# Fitting a minibinder to the helical face of an LprI domain

The surface this binder covers is mostly helical, with a short loop at one edge and a mix of greasy and charged side chains. It belongs to a lysozyme inhibitor LprI N-terminal domain-containing protein from Rhodobacterales. All structures and outcomes here come from computation, and none has been measured.

Target sequence: MAKLHHTLGTLCAALIWIAALSAPASGLPAAKRDLAYVFADCAGRMSAMMEFQWMFDGAASERTDVTITRFDVLIDATAGPEQTGRELLNWRIEAKMAQSRLLNLATFGQDERLRRQAARAAAQYVAHCEALLLG

Starting binder, a 91-residue miniprotein: MSLIEEAAEELLKVFKKFLDKVFDKEEDKEFLEQKIVKLIEEYVKRFEGYEKFYKKNGFGGDSSEKFIEFFIAMALDDFKLMLKFAKRKNS

Structure prediction before any mutation:
Amino acid sequence: MAKLHHTLGTLCAALIWIAALSAPASGLPAAKRDLAYVFADCAGRMSAMMEFQWMFDGAASERTDVTITRFDVLIDATAGPEQTGRELLNWRIEAKMAQSRLLNLATFGQDERLRRQAARAAAQYVAHCEALLLG
Amino acid sequence: MSLIEEAAEELLKVFKKFLDKVFDKEEDKEFLEQKIVKLIEEYVKRFEGYEKFYKKNGFGGDSSEKFIEFFIAMALDDFKLMLKFAKRKNS
């Protein structure tokens, strides 16, 4: 069977189908739950980044919004029926809040060293999330 | 109280009333209220920082209105997201 969801680039979640949903209905790997978490975490962190970019760089915010949409698709593809909407929302919101706190500290923090540390951490999360997207 | 804080208070009143009308389970309403309050509180901090920066640099008349427009748009997007996920099969 051809596995053509190269844009997803993740373990098992995209193995079965080409532009279509083909994940097995049963026997999902244990890592698929972890994938839904990873994608929800990234959707939240990129949402925080997009909102910060919106104030300073509208073009960047538009590109980040496309990235968020990609993660929304990946969440839908990996979240099974056992995943509640409350669980998915909690993961996404917690990640958004964590990223927002880093960006706020990097922008408005009183201590220059802590500002630089927060900026590096925020950038590292964004880079990690972007690396999960193969294309 | 700043304009952003006033807008936050009014939006929270509207969101809470909407939650009371749409959701039956108290645990769902309490969960969503907790999340939207936390997000709006973070937005207030962020926009107060932007407002101070823009005042310092001499921004004119419409900047406060623009910030309120951004704030409302983001809060509404979050609320729509919350409704989407809260309606997902979670009984």

The binder lays its second and third helices against the target. Each round makes one or more replacements in the best design so far and is judged against it.

## Along the two contact helices

Round 1 tries F85D, which is predicted to weaken binding greatly. The binder's Phe85 rests on the target's Gly85 and Leu89, and with aspartate there the binder has no reliable modelled pose. A small, charged side chain is probably a poor substitute for a ring on this nonpolar patch.

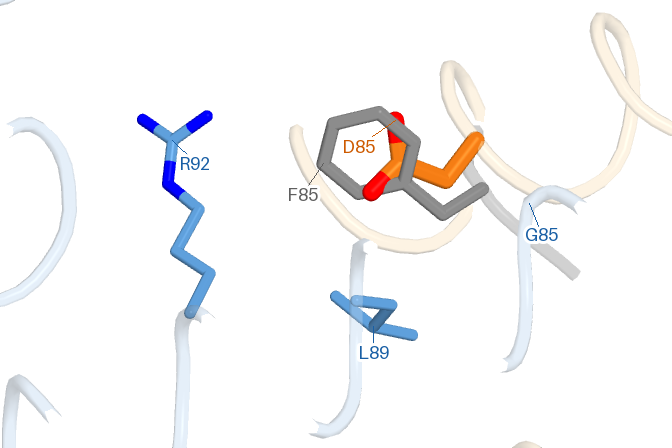
F85D near the target's Gly85, Leu89 and Arg92, with the old side chain in gray, the new one in orange and target residues in blue. Dashes in these pictures mark polar contacts in a single prediction; the text goes by what most predictions agree on, which may be fewer bonds.

In round 2, K38E/G49N/D77Q is computed to be favorable, and all three are carried forward. The binder's Asn49 sits against the target's Phe108, which glycine only grazed. Glu38 loosens the contact lysine had with the target's Met97, while Gln77 newly brushes the target's Met50 and Trp54. The gain cannot be assigned to any one replacement.

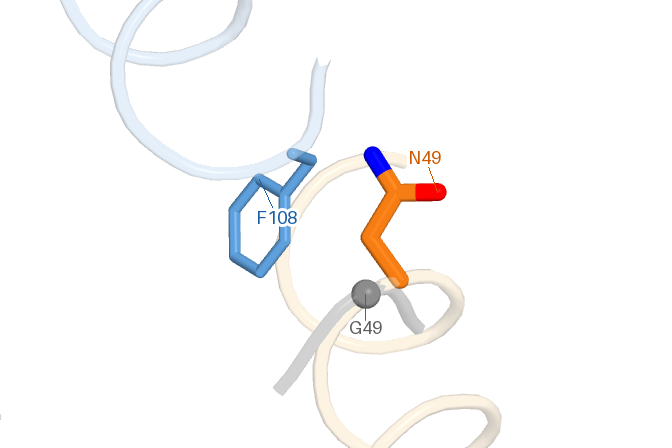
G49N beside the target's Phe108.

F31M, in round 3, is predicted to destabilize the complex. The binder's Phe31 lies across the target's Arg86 and Asn90, whereas methionine holds only Arg86. A flat ring may span these side chains better than a flexible chain does.

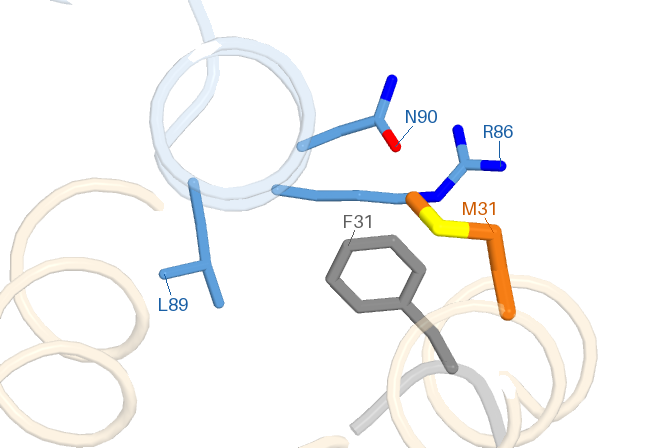
F31M with the target's Arg86, Leu89 and Asn90.

Round 4 combines F31L/F67P/F70Y and is computed to be unfavorable. The binder's Leu31 keeps the target's Asn90 but lets go of Arg86. Pro67 gives up phenylalanine's contact with the target's Met55 and may strain the binder's third helix. Tyr70 still covers the target's Trp54 and Met55, so suspicion falls on the other two, though neither is isolated.

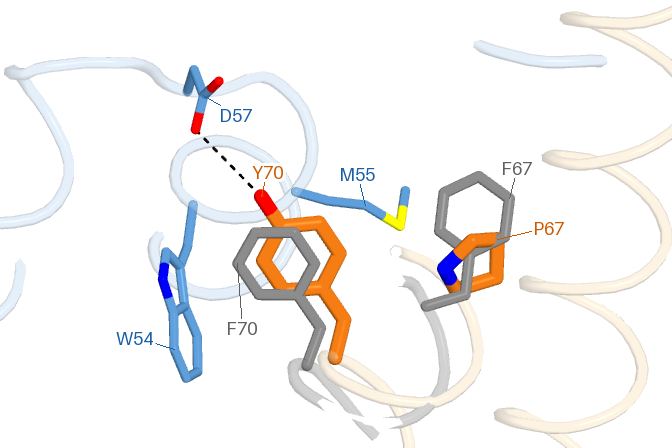
F70Y and F67P near the target's Trp54, Met55 and Asp57.

## Around the target's Phe108

Round 5 brings Y50F, which is predicted to strengthen binding and is kept. The binder's Phe50 retains tyrosine's contacts with the target's Met55, Phe56 and Phe108, and also reaches Phe52. The hydroxyl had no hydrogen bond to the target, so removing it plausibly suits these greasy surroundings.

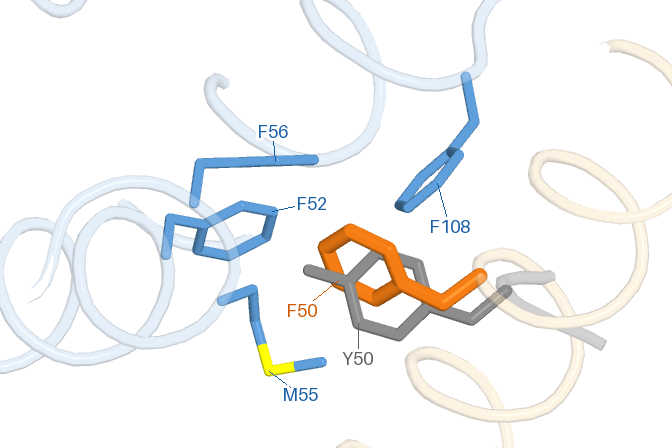
Y50F among the target's Phe52, Met55, Phe56 and Phe108.

With F53Y in round 6, predicted binding is essentially unchanged, and the binder keeps Phe53. Tyrosine meets the target's Phe108 more lightly than phenylalanine does, at no evident cost.

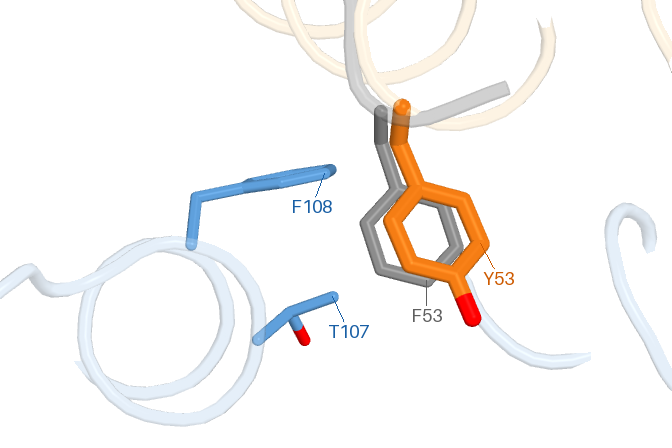
F53Y beside the target's Thr107 and Phe108.

## The third helix and the polar contacts

F70W/L81A/F85L, in round 7, is predicted to destabilize the complex severely. The binder's Trp70 keeps the target's Trp54 but loses Met55. Ala81 leaves the target's Leu89 and hardly reaches Arg92, and Leu85 holds Leu89 but no longer covers Gly85. Shrinking two neighboring side chains probably leaves this patch underfilled, although the tryptophan may share the blame.

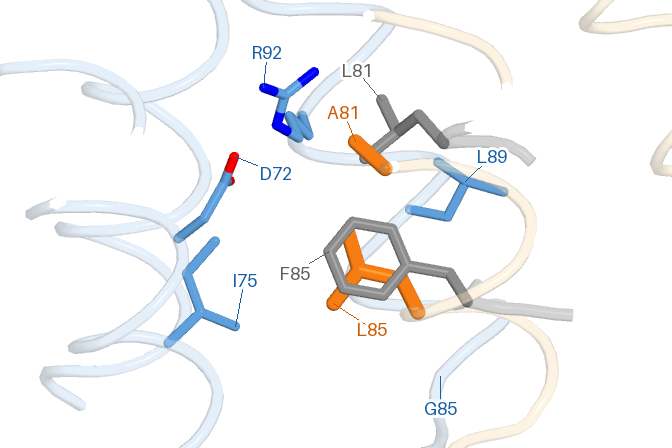
F85L and L81A near the target's Asp72, Ile75, Gly85, Leu89 and Arg92.

Round 8 tests N90G, which is computed to be neutral and is not adopted. The binder's Asn90, near the end of its chain, has no stable partner at this stage, and glycine merely skims the target's Thr84.

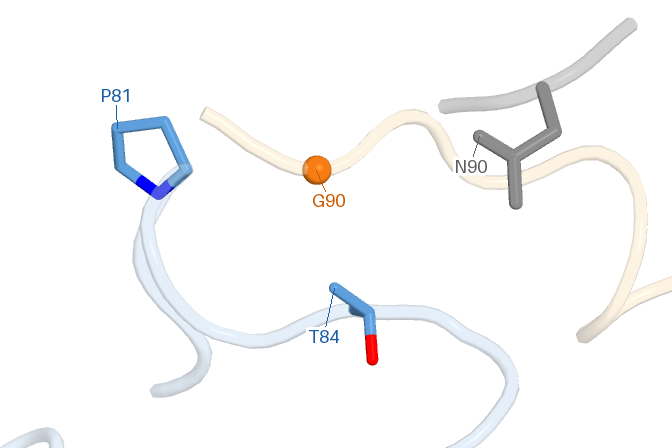
N90G near the target's Pro81 and Thr84, with the old binder laid onto the new pose.

In round 9, R46L is predicted to weaken binding. The binder's Arg46 forms a salt bridge with the target's Glu51, hydrogen-bonds to Ser100 and leans on Phe52. Leucine preserves only the Phe52 contact, and the hydrogen bond to the target's Asn104 passes from the binder's Glu42 to its Asn49. The site appears to need arginine's charged tip as well as its carbon chain.

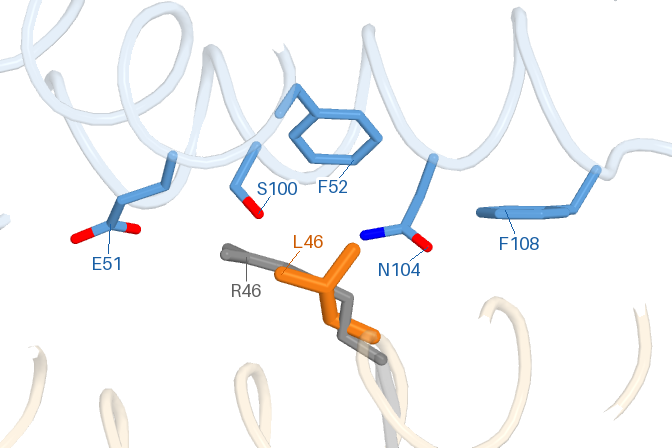
R46L with the target's Glu51, Phe52, Ser100, Asn104 and Phe108.

K35R leaves predicted binding about level in round 10, so the binder's Lys35 stays. Both side chains hydrogen-bond to the target's Asn90 and lie against Ile93, and arginine adds a salt bridge to Glu94. If that ion pair is exposed to water, it may gain little over solvation.

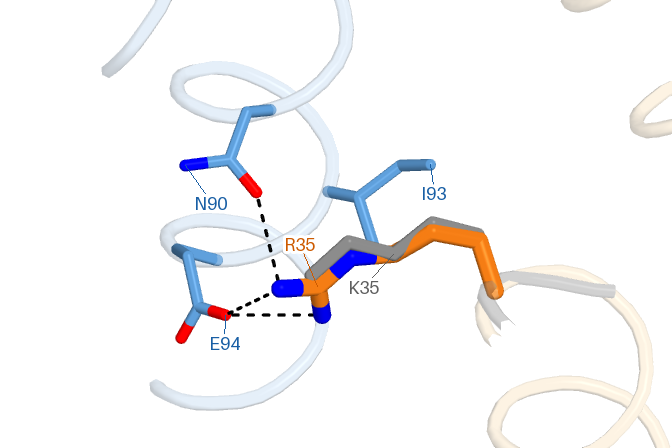
K35R with the target's Asn90, Ile93 and Glu94.

## Around the target's Leu89 and Arg92

Round 11 introduces A86M, which is predicted to stabilize the complex and joins the best design so far. The binder's Ala86 made no lasting contact, but methionine reaches the target's Arg86 and Leu89. Next door, the binder's Phe85 picks up the target's Ile75 and Arg92, while its Leu81 slips off Leu89. The longer nonpolar side chain seems to fill unused space.

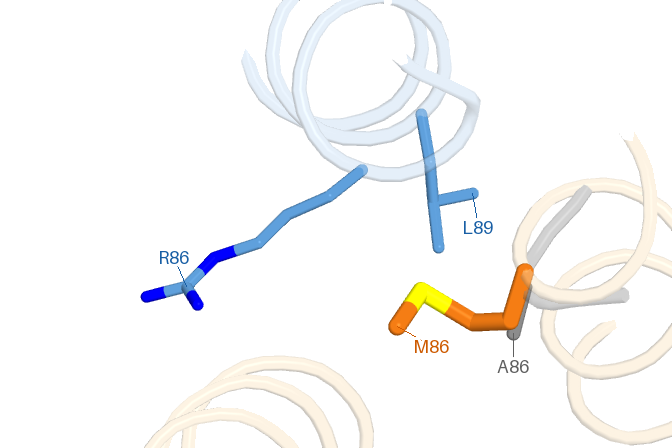
A86M against the target's Arg86 and Leu89.

R46L/L81E/F85D, in round 12, is computed to be highly unfavorable. The binder's Leu46 again lacks arginine's polar bonds, and Glu81 loses leucine's contact with the target's Arg92. Asp85 forms a salt bridge with that arginine and still touches the target's Leu89, but abandons Ile75 and Leu88. The new ion pair does not make up for the combined losses.

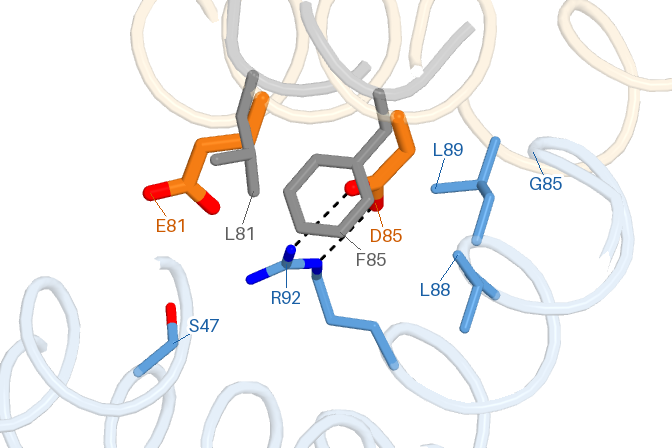
F85D and L81E near the target's Ser47, Gly85, Leu88, Leu89 and Arg92, with the old binder laid onto the new pose.

Round 13 makes E27P/N49M/F85Y, and the set is predicted to weaken binding sharply. Proline removes the salt bridge from the binder's Glu27 to the target's Arg86, while Met49 adds the target's Asn104 to the Phe108 contact. Tyr85 hydrogen-bonds to the target's Arg92 and covers Gly85 but loses Ile75, and the binder's Arg88 parts from the target's Asp76. Lost salt bridges, proline in a helix or a crowded hydroxyl could each contribute.

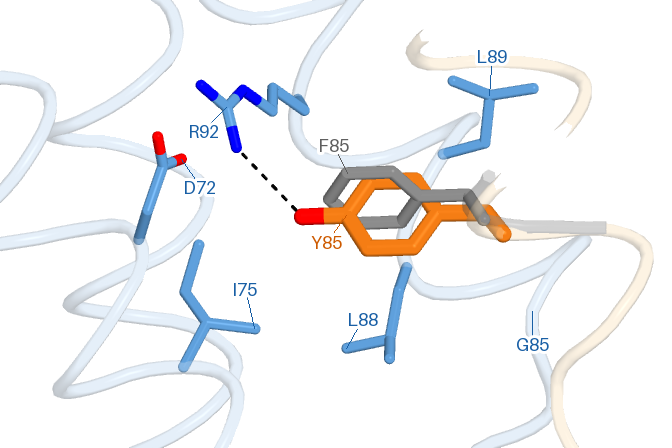
F85Y among the target's Asp72, Ile75, Gly85, Leu88, Leu89 and Arg92.

## The target's Trp54 and the binder's second helix

For A73R in round 14, the computed effect is negligible, and alanine remains. The binder's Ala73 has no consistent target contact by now, and even arginine only grazes the target's Trp54.

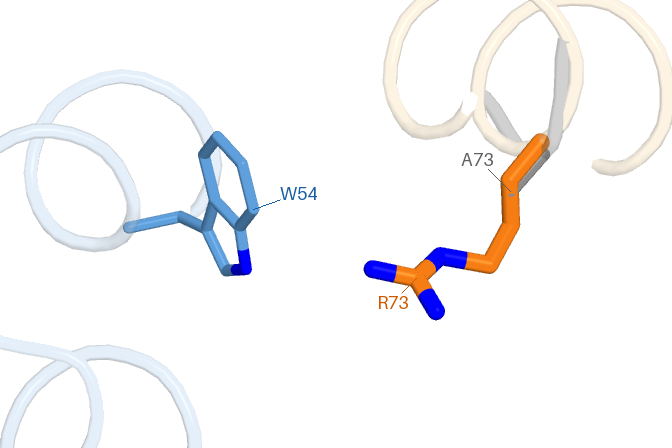
A73R beside the target's Trp54.

Round 15 tries F31Y/E38V/N49Y, which is computed to be roughly neutral and is set aside. The binder's Tyr31 stays on the target's Arg86 and adds backbone hydrogen bonding at Arg86 and Asn90. Val38 settles against the target's Met97, and Tyr49 takes over asparagine's contact with Phe108. However, the binder's Phe50 loses the target's Phe56 and Phe108, so gains and losses may cancel.

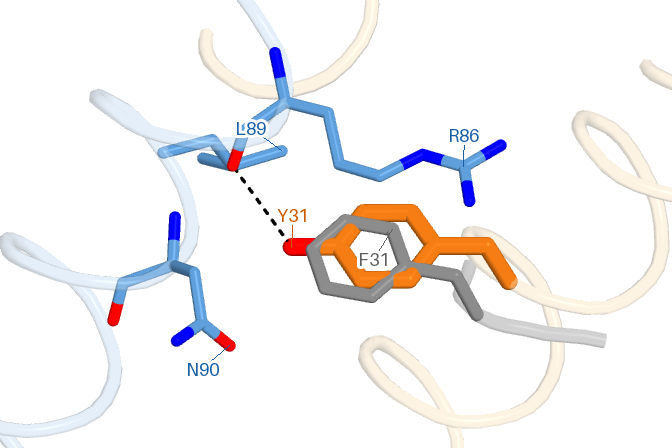
F31Y with the target's Arg86, Leu89 and Asn90.

In round 16, R46L/N49G/K89P is predicted to destabilize the complex. The binder's Leu46 forfeits the target's Glu51, Met55 and Ser100, and Gly49 scarcely reaches Phe108. Pro89 drops lysine's contacts with the target's loop at Pro81 and Gln83, including a backbone hydrogen bond. R46L was unfavorable alone, so the cost of the other two is uncertain.

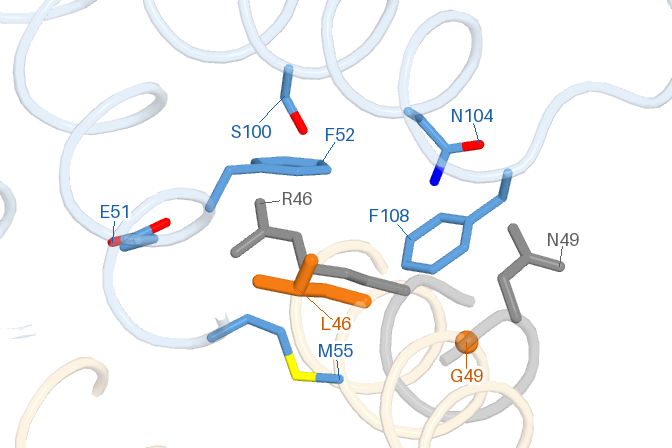
R46L and N49G near the target's Glu51, Phe52, Met55, Ser100, Asn104 and Phe108.

Round 17 revisits K35R, now alongside the binder's Met86, and predicted binding barely moves. Arginine again keeps the target's Asn90 and Ile93 and adds the Glu94 salt bridge without a clear benefit. Lysine is retained.

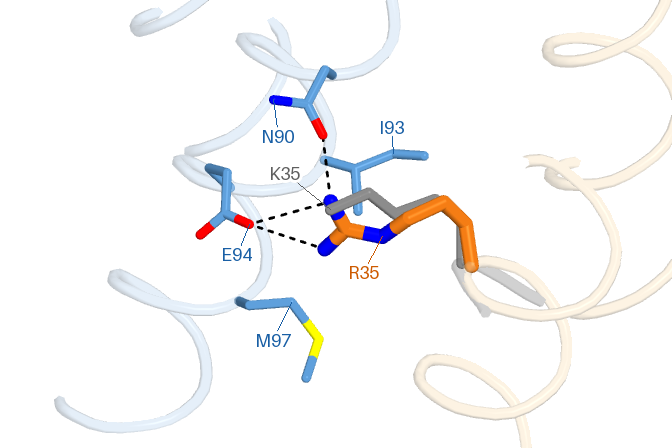
K35R near the target's Asn90, Ile93, Glu94 and Met97.

## What this target wants

The best design overall comes from round 11 and carries K38E/G49N/Y50F/D77Q/A86M. It is predicted to bind much more strongly than the starting design, with a confidently modelled interface.

Final binder: MSLIEEAAEELLKVFKKFLDKVFDKEEDKEFLEQKIVELIEEYVKRFENFEKFYKKNGFGGDSSEKFIEFFIAMALQDFKLMLKFMKRKNS

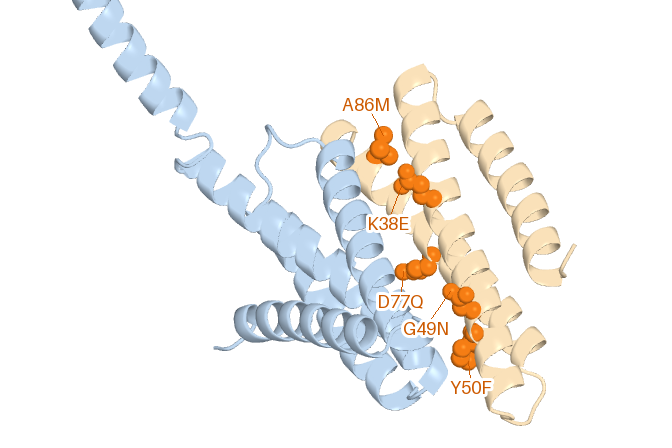
The whole final complex, with the target in pale blue, the binder in pale orange and side chains that differ from the start as orange spheres.

The predictions favor substantial nonpolar side chains around the target's Leu89 and Arg92, supplied by the binder's Phe85, Met86 and Leu81. They also favor phenylalanine over tyrosine at binder position 50, against the target's Met55, Phe56 and Phe108. At binder position 31, an aromatic ring appears to suit the target's Arg86 and Asn90.

Among polar contacts, the clearest computed preference is for the binder's Arg46, pairing with the target's Glu51 and Ser100. The binder's Tyr43 and Asp78 also engage the target's Lys96, but neither was varied. Binder positions 35, 53, 73 and 90 tolerate the replacements tried without improving.

The predictions argue against aspartate at binder position 85, leucine at 46 and methionine at 31. Every set containing a new proline also fares worse, though proline was never tested alone. An added salt bridge or hydrogen bond is not enough to expect tighter binding, particularly when it comes at the expense of close nonpolar packing.